Mutations in a nanobody designed against a TfoX N-terminal domain-containing protein

The target was a TfoX N-terminal domain-containing protein from a Bdellovibrionales bacterium.

Target sequence: MEHFLEPLMDHPSYFSKRMFGGLAIYYEDLMVLVLTETPGDREWRGTKYNFDLWNGVLICTDRDRQPGLHENFKGLVSHPVLGKWLYLPMSDSEFESTFTQLVGAIGTNSPLIGIVPGARSKKRQTKGRKKKSGRAQRR

Starting nanobody, numbered sequentially along the chain: QVQLQESGGGLVQAGGSLRLSCAASGSIGSIKRSGWYRQAPGKQREFVAISSSTNIEYAGSVKGRFTISRDNAKNTVYLQMNSLEPEDTAVYYCNVIRSRRDYWGQGTQVTVSA

In silico complex, binder last:
């Protein structure tokens, strides 16, 4: 599935890195996608799914931006394990077309895709761990 | 170290306009992305408008009515909100991504009365 990324590969900011059984894709200093190619696993915590959980494209985003991605792209689902990200299973009937459109959006710097590498879950914007000063805890 | 301060919220009648401002304290450097998000009572927070260096996305519910912009000399991000509707009532939050960090403001209330 890496050949779908060819439109991005000539850009100086493009690179990929193996992580956690997938291939992480970076563009413009953000992690934008994780490619997974491990078919067969369709179950999480006793629930069976009609798609492989780790055979497709993870879209790096957050819960706040998910509605915008659903408006712009069909066939994306919430990932059962990585719930802040969206997922395009390879079994989706429009997989190739949708993946091509996602790559095009990344190439034009869509602000709906991409996270700061190493960023933690945003429950911290509620908080807070790093800020020990004051009320930050701002609850 | 950078703090973001929103201002410009308040009470306005339907059909009215408001301009939100988000001023950064301290050096903010090169901004990768800036945006506005909102959370209405009982709802999840959602994006409203986000800009990158070459692209802007608006939530479908605000397209044509809201405009995001930035004044680099003042380190300030704006959201111009026109033709406001009661469904726009929410707390609005500013977000800025710089390099390897993202920053959030504390929020400003916008209330649109019928």

All structures were predicted, and the binding outcomes were computed from their interfaces rather than measured.

1. The first mutant had alanine in place of nanobody Asp102, a CDR3 residue that formed a salt bridge with target Lys122. Computed binding went down sharply from that of the starting design, which was retained. No reliable pose emerged, perhaps because a methyl group offered nothing to replace the charge pair.

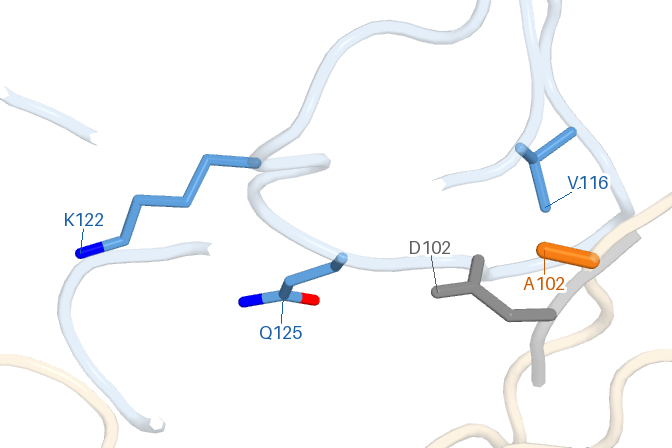
Alanine in place of Asp102 near target Val116 and Lys122, with the old side chain gray, the new one orange and target residues blue. These views use one predicted model apiece and draw its polar contacts as dashes; only those that persist from model to model count as bonds in the text.

2. Leucine was put in place of CDR3 Arg100, which only grazed target Val116. Computed binding went down, and Arg100 stayed. Leucine also just brushed Val116, while framework Arg45 and Phe47 lost their packing on target Asp64 and Arg65, respectively. The local contacts did not explain these distant losses.

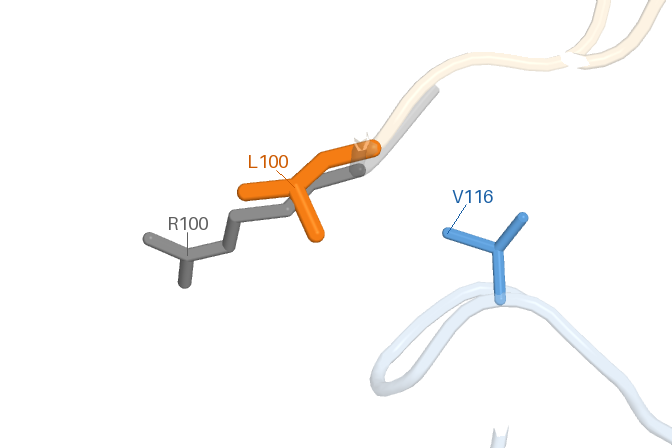
Leucine in place of Arg100, with target Val116.

3. In CDR1, arginine took the place of Lys32 and tyrosine that of Arg33. Lys32 had paired with target Asp29, while Arg33 had packed on target Leu30 and Pro111 and hydrogen-bonded to the backbone of Ser110, Pro111 and Ile113. A large drop in computed binding ruled the pair out. No pose was dependable. Tyrosine probably could not reproduce arginine's several hydrogen bonds, although neither mutation was tested alone.

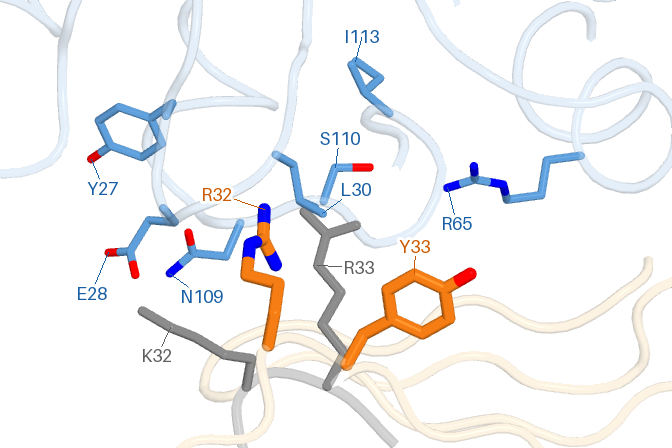
Arginine at 32 and tyrosine at 33, with target Glu28, Leu30, Ser110 and Ile113.

4. Tyrosine was tried in place of Asp102, the partner of target Lys122. Computed binding went up, making this the best design so far. In a shifted pose, Tyr102 packed on target Val116 and Ala119 and hydrogen-bonded to the Val116 backbone. Aromatic packing and a polar contact apparently more than repaid the lost salt bridge.

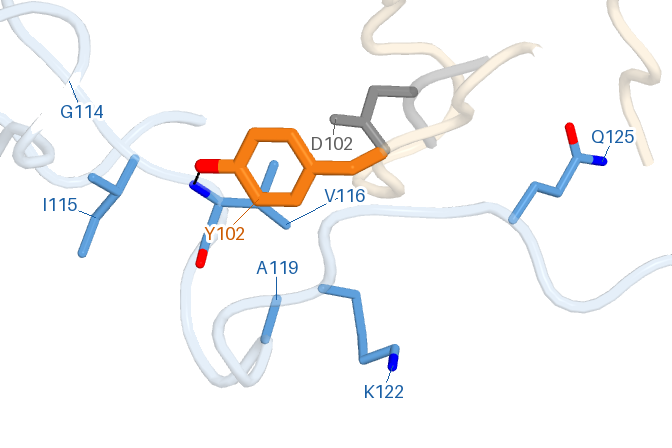
Tyrosine in place of Asp102, with target Val116, Ala119 and Lys122.

5. This mutant carried glutamine in place of CDR2 Ser52, which hydrogen-bonded to the backbone of target Asn109. Computed binding rose, and Gln52 was carried forward. The longer side chain packed on target Asn109 and Pro111, and the pose moved. Nanobody Lys32 left target Asp29 for Glu28, while Arg33 gained a backbone bond to target Gly114 but lost contacts with Leu30 and Ser110. The benefit may have come from this reseating as well as the added packing.

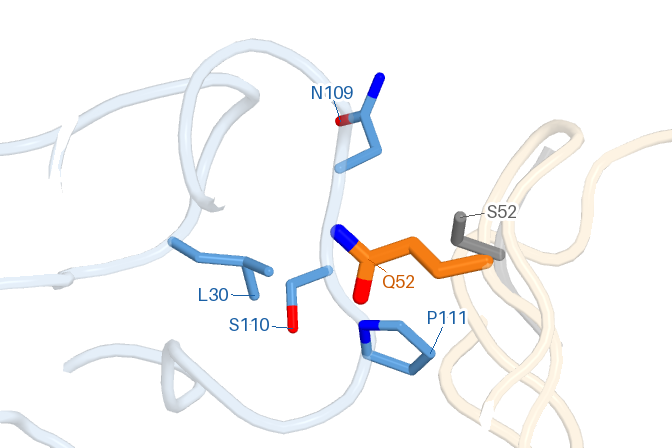
Glutamine in place of Ser52, with target Asn109 and Pro111.

6. CDR2 received leucine in place of Ile50 and isoleucine in place of Asn55. Ile50 had packed on target Arg65 and Pro111; Asn55 had packed on target Asn109 and Pro111 and hydrogen-bonded to the Thr108 backbone. Computed binding went far down, and both were discarded. The new residues kept their packing partners, but isoleucine lacked an amide for the Thr108 bond. That loss may have contributed, along with Phe47's lost packing on target Asp64 and Arg65 and Lys32's lost salt bridge to target Glu28.

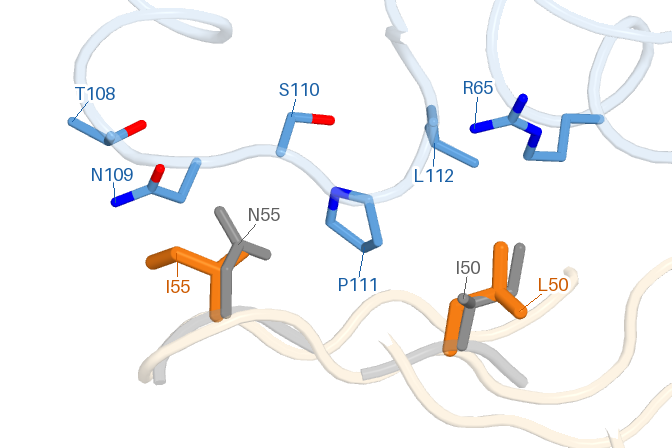
Leucine at 50 and isoleucine at 55, with target Arg65, Thr108 and Pro111.

7. Tryptophan in place of Arg33 was combined with phenylalanine in place of CDR2 Glu57. Arg33 had bonded to the backbone of target Ile113 and Gly114; Glu57 had hydrogen-bonded to target Asn72 and packed on Pro111 and Leu112. Computed binding fell steeply, and neither was kept. The complex could not be modelled with confidence, plausibly because bulky rings displaced two hydrogen-bonding side chains.

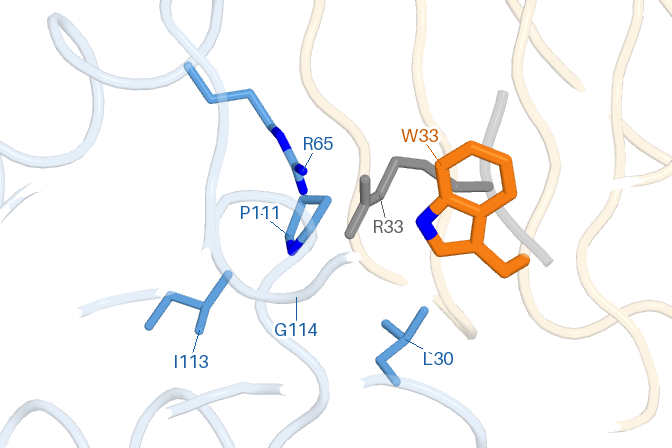
Tryptophan in place of Arg33, with target Arg65, Ile113 and Gly114.

8. Glycine was placed at CDR2 Ser51, which scarcely reached target Pro111, and histidine at Tyr102, which lay against target Val116 and Ala119. The pair sent computed binding well down and was dropped. No trustworthy pose remained. A looser CDR2 or poorer packing by the smaller ring could have been responsible.

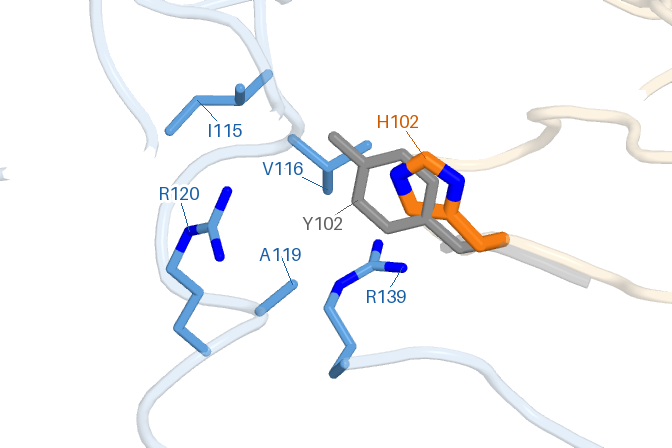
Histidine in place of Tyr102, with target Val116 and Ala119.

9. The next mutant had histidine in place of Arg100, by then salt-bridged to target Asp29, and alanine in place of Tyr102, which contacted target Val116 and Ala119. Computed binding went down, leaving the best design so far unchanged. His100 just skimmed Val116 and Ala102 made no lasting contact, so either loss might have mattered.

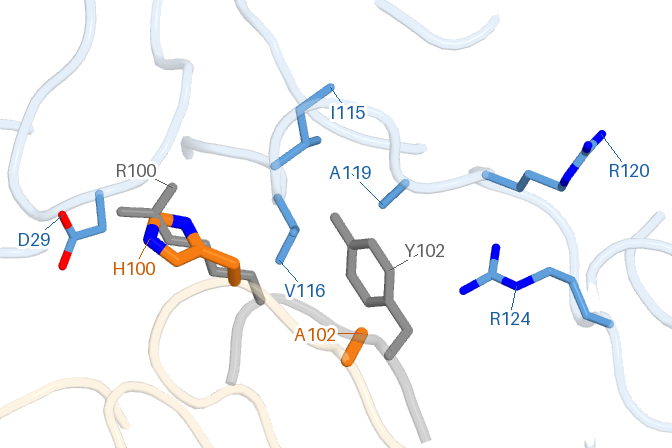
Histidine at 100 and alanine at 102, with target Asp29, Val116 and Ala119.

10. Phenylalanine stood in place of Ile50, which packed on target Arg65 and Pro111, and glutamine in place of Asn55, which bonded to the target Thr108 backbone. Computed binding dropped heavily, and the mutant was set aside. Its pose was uncertain. Both side chains were larger and may have crowded the surface around Pro111.

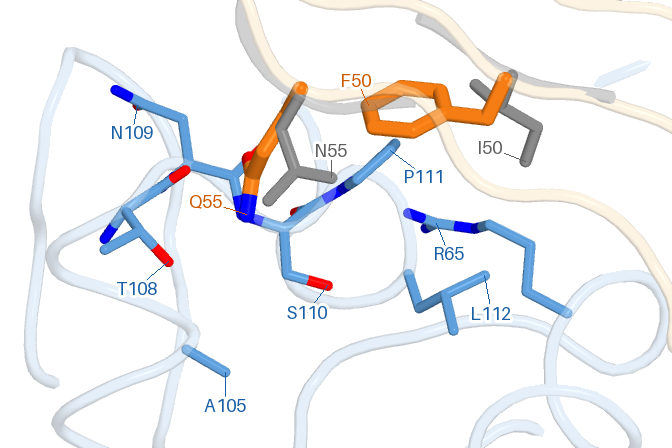
Phenylalanine at 50 and glutamine at 55, laid onto the earlier pose near target Arg65, Thr108 and Pro111.

11. Leucine in place of Arg100 was tested again, now that the arginine paired with target Asp29. Computed binding went down by a wide margin, so Arg100 remained. Leucine packed on Asp29 but could not complement its charge. The pose shifted, and framework Tyr37 and Arg45 lost their packing on target Asp64, suggesting a disturbance beyond CDR3.

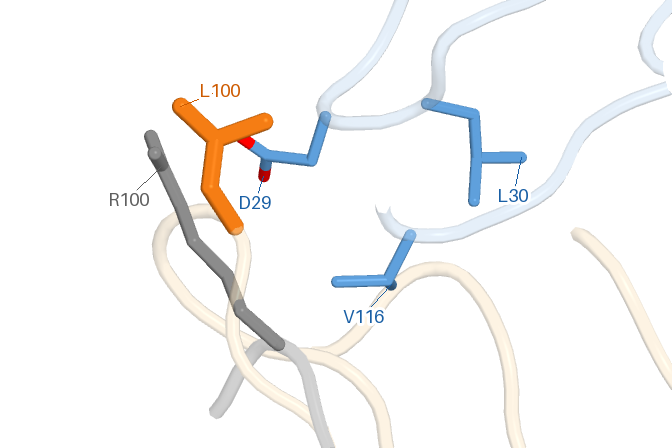
Leucine in place of Arg100, with target Asp29 and Val116.

12. Histidine was introduced in place of Gln52, which packed on target Asn109 and Pro111. The result was a large fall in computed binding, and glutamine was kept. Histidine touched the same residues in a shifted pose. The contacts gave no clear explanation, though a rigid ring may have fitted less well than a flexible amide.

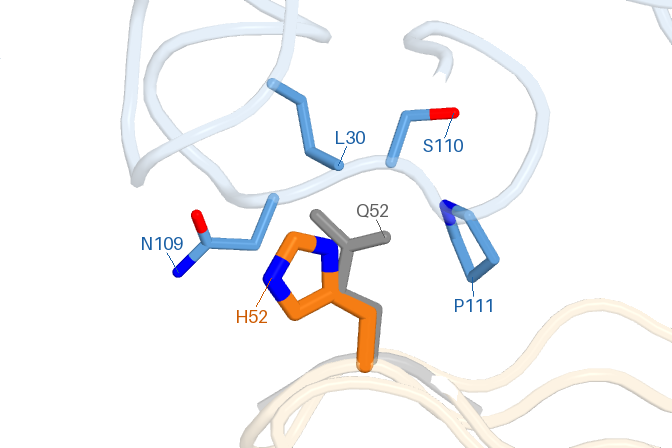
Histidine in place of Gln52, with target Asn109 and Pro111.

13. CDR3 received isoleucine in place of Arg98, which had no stable target contact, and leucine in place of Arg100, the partner of target Asp29. Computed binding went up, and this became the best design so far. Ile98 stayed clear of the target, Leu100 grazed target Asp29 and Val116, and Arg33 regained a backbone bond to target Pro111. Only Ile98 distinguished this mutant from mutant 11, so it made the difference, perhaps indirectly through loop shape or charge.

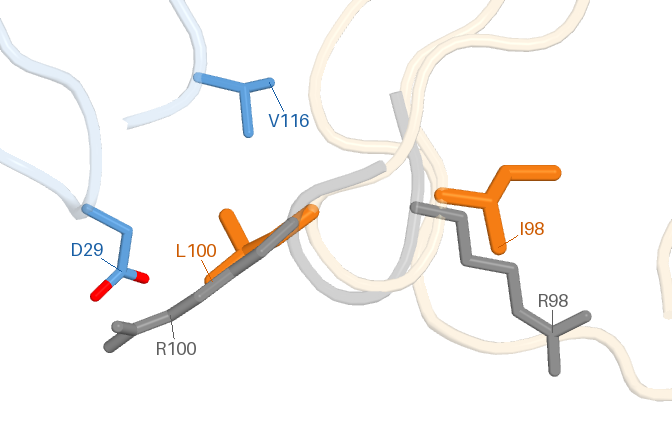
Isoleucine at 98 and leucine at 100, with target Asp29 and Val116.

14. Phenylalanine was tested alone in place of Glu57, which bonded to target Asn72 and packed on Pro111 and Leu112. Computed binding declined, and Glu57 was retained. The ring packed on target Gly68, Asn72 and Leu112 without the hydrogen bond. It may also have unsettled framework Phe47, which lost its Leu112 packing and its backbone bond to target Asp64.

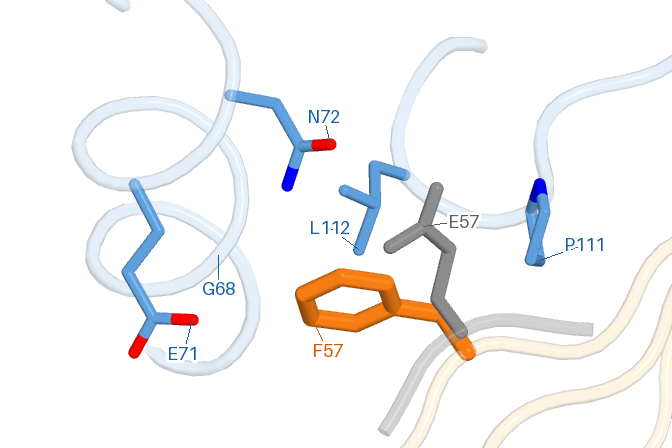
Phenylalanine in place of Glu57, with target Gly68, Asn72 and Leu112.

15. Glutamate was put in place of Tyr102, which packed on target Val116 and bonded to its backbone. Computed binding held roughly level, and tyrosine stayed. Glu102 made no persistent contact, suggesting that the tyrosine's contacts were dispensable in this background.

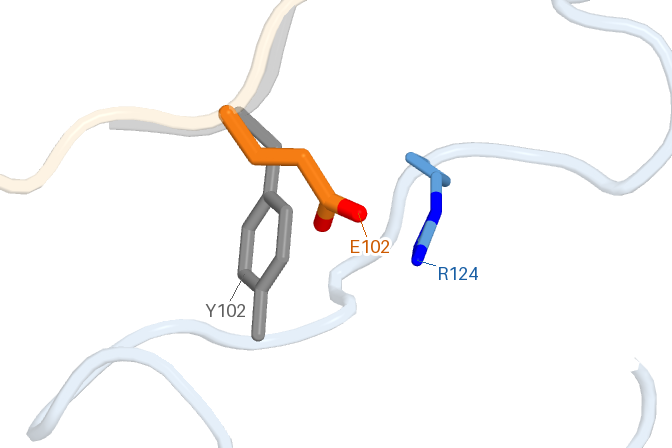
Glutamate in place of Tyr102 near target Arg124, with the old binder laid onto the new pose.

16. This mutant combined glutamine in place of Asn55, which contacted target Thr108, Asn109 and Pro111, with asparagine in place of Tyr102, which contacted target Val116. Computed binding went down, and neither was adopted. The pose moved: Gln55 kept only Asn109, Asn102 hardly reached Val116, and Glu57 lost its bond to target Asn72. The longer amide at 55 may have fitted poorly, but its effect was not isolated.

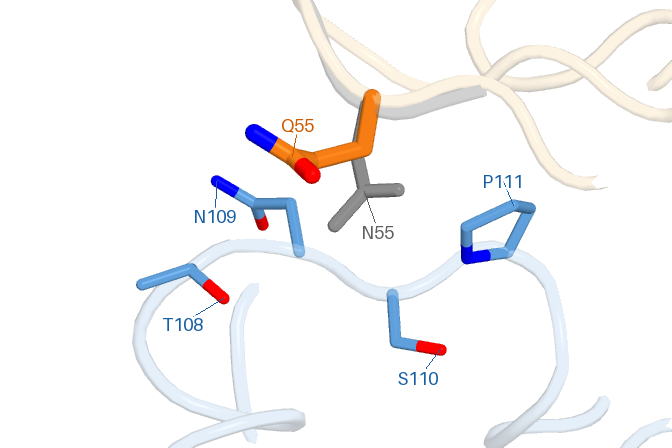
Glutamine in place of Asn55, with target Thr108, Asn109 and Pro111.

17. Arginine was tried in place of CDR2 Ser53, which packed on target Asn109. Computed binding was essentially unchanged, and serine remained. Arg53 kept that packing and added a salt bridge to target Glu28, whose value was possibly offset by the cost of desolvating the charges.

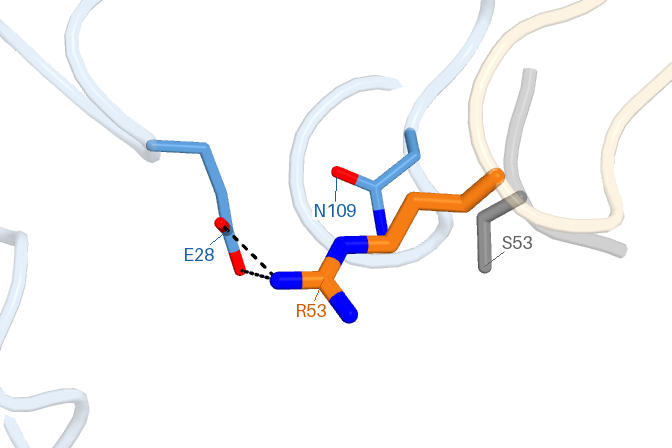
Arginine in place of Ser53, with target Glu28 and Asn109.

The best design overall was mutant 13, carrying Gln52, Ile98, Leu100 and Tyr102. Its interface was confidently predicted, and its computed binding was far above that of the start.

Final sequence: QVQLQESGGGLVQAGGSLRLSCAASGSIGSIKRSGWYRQAPGKQREFVAISQSTNIEYAGSVKGRFTISRDNAKNTVYLQMNSLEPEDTAVYYCNVIISLRYYWGQGTQVTVSA

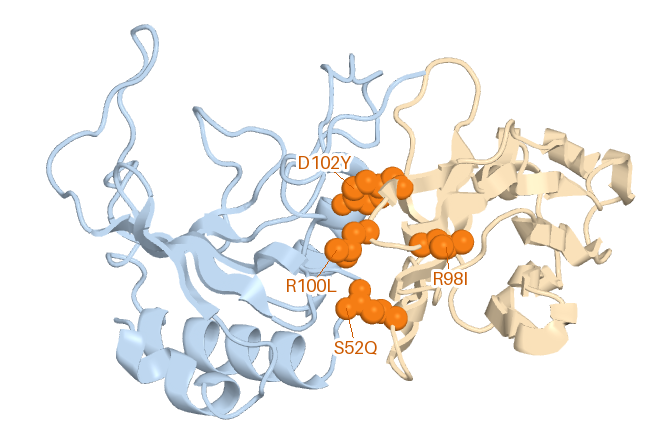
The final complex, with the target pale blue, the nanobody pale orange and the mutated side chains as orange spheres.

The predictions favored a nanobody that gripped the target loop from Asn109 to Val116. Arg33 supplied backbone hydrogen bonds despite lying near target Arg65, while Ile50, Gln52, Asn55 and Glu57 surrounded target Pro111. The preferred side chains were branched and aliphatic at 50, a flexible amide at 52, a short amide at 55 and a hydrogen-bond acceptor at 57, although 33, 50 and 55 were only varied in double mutants. Lys32 paired with target Glu28, and framework Tyr37, Arg45 and Phe47 held the helix around target Asp64. In CDR3, Ile97 and Tyr102 covered target Val116, though glutamate served about as well at 102. The predictions disfavored rings at 52 and 57, pairs placing a ring at 33 or 50, and leucine at 100 without Ile98.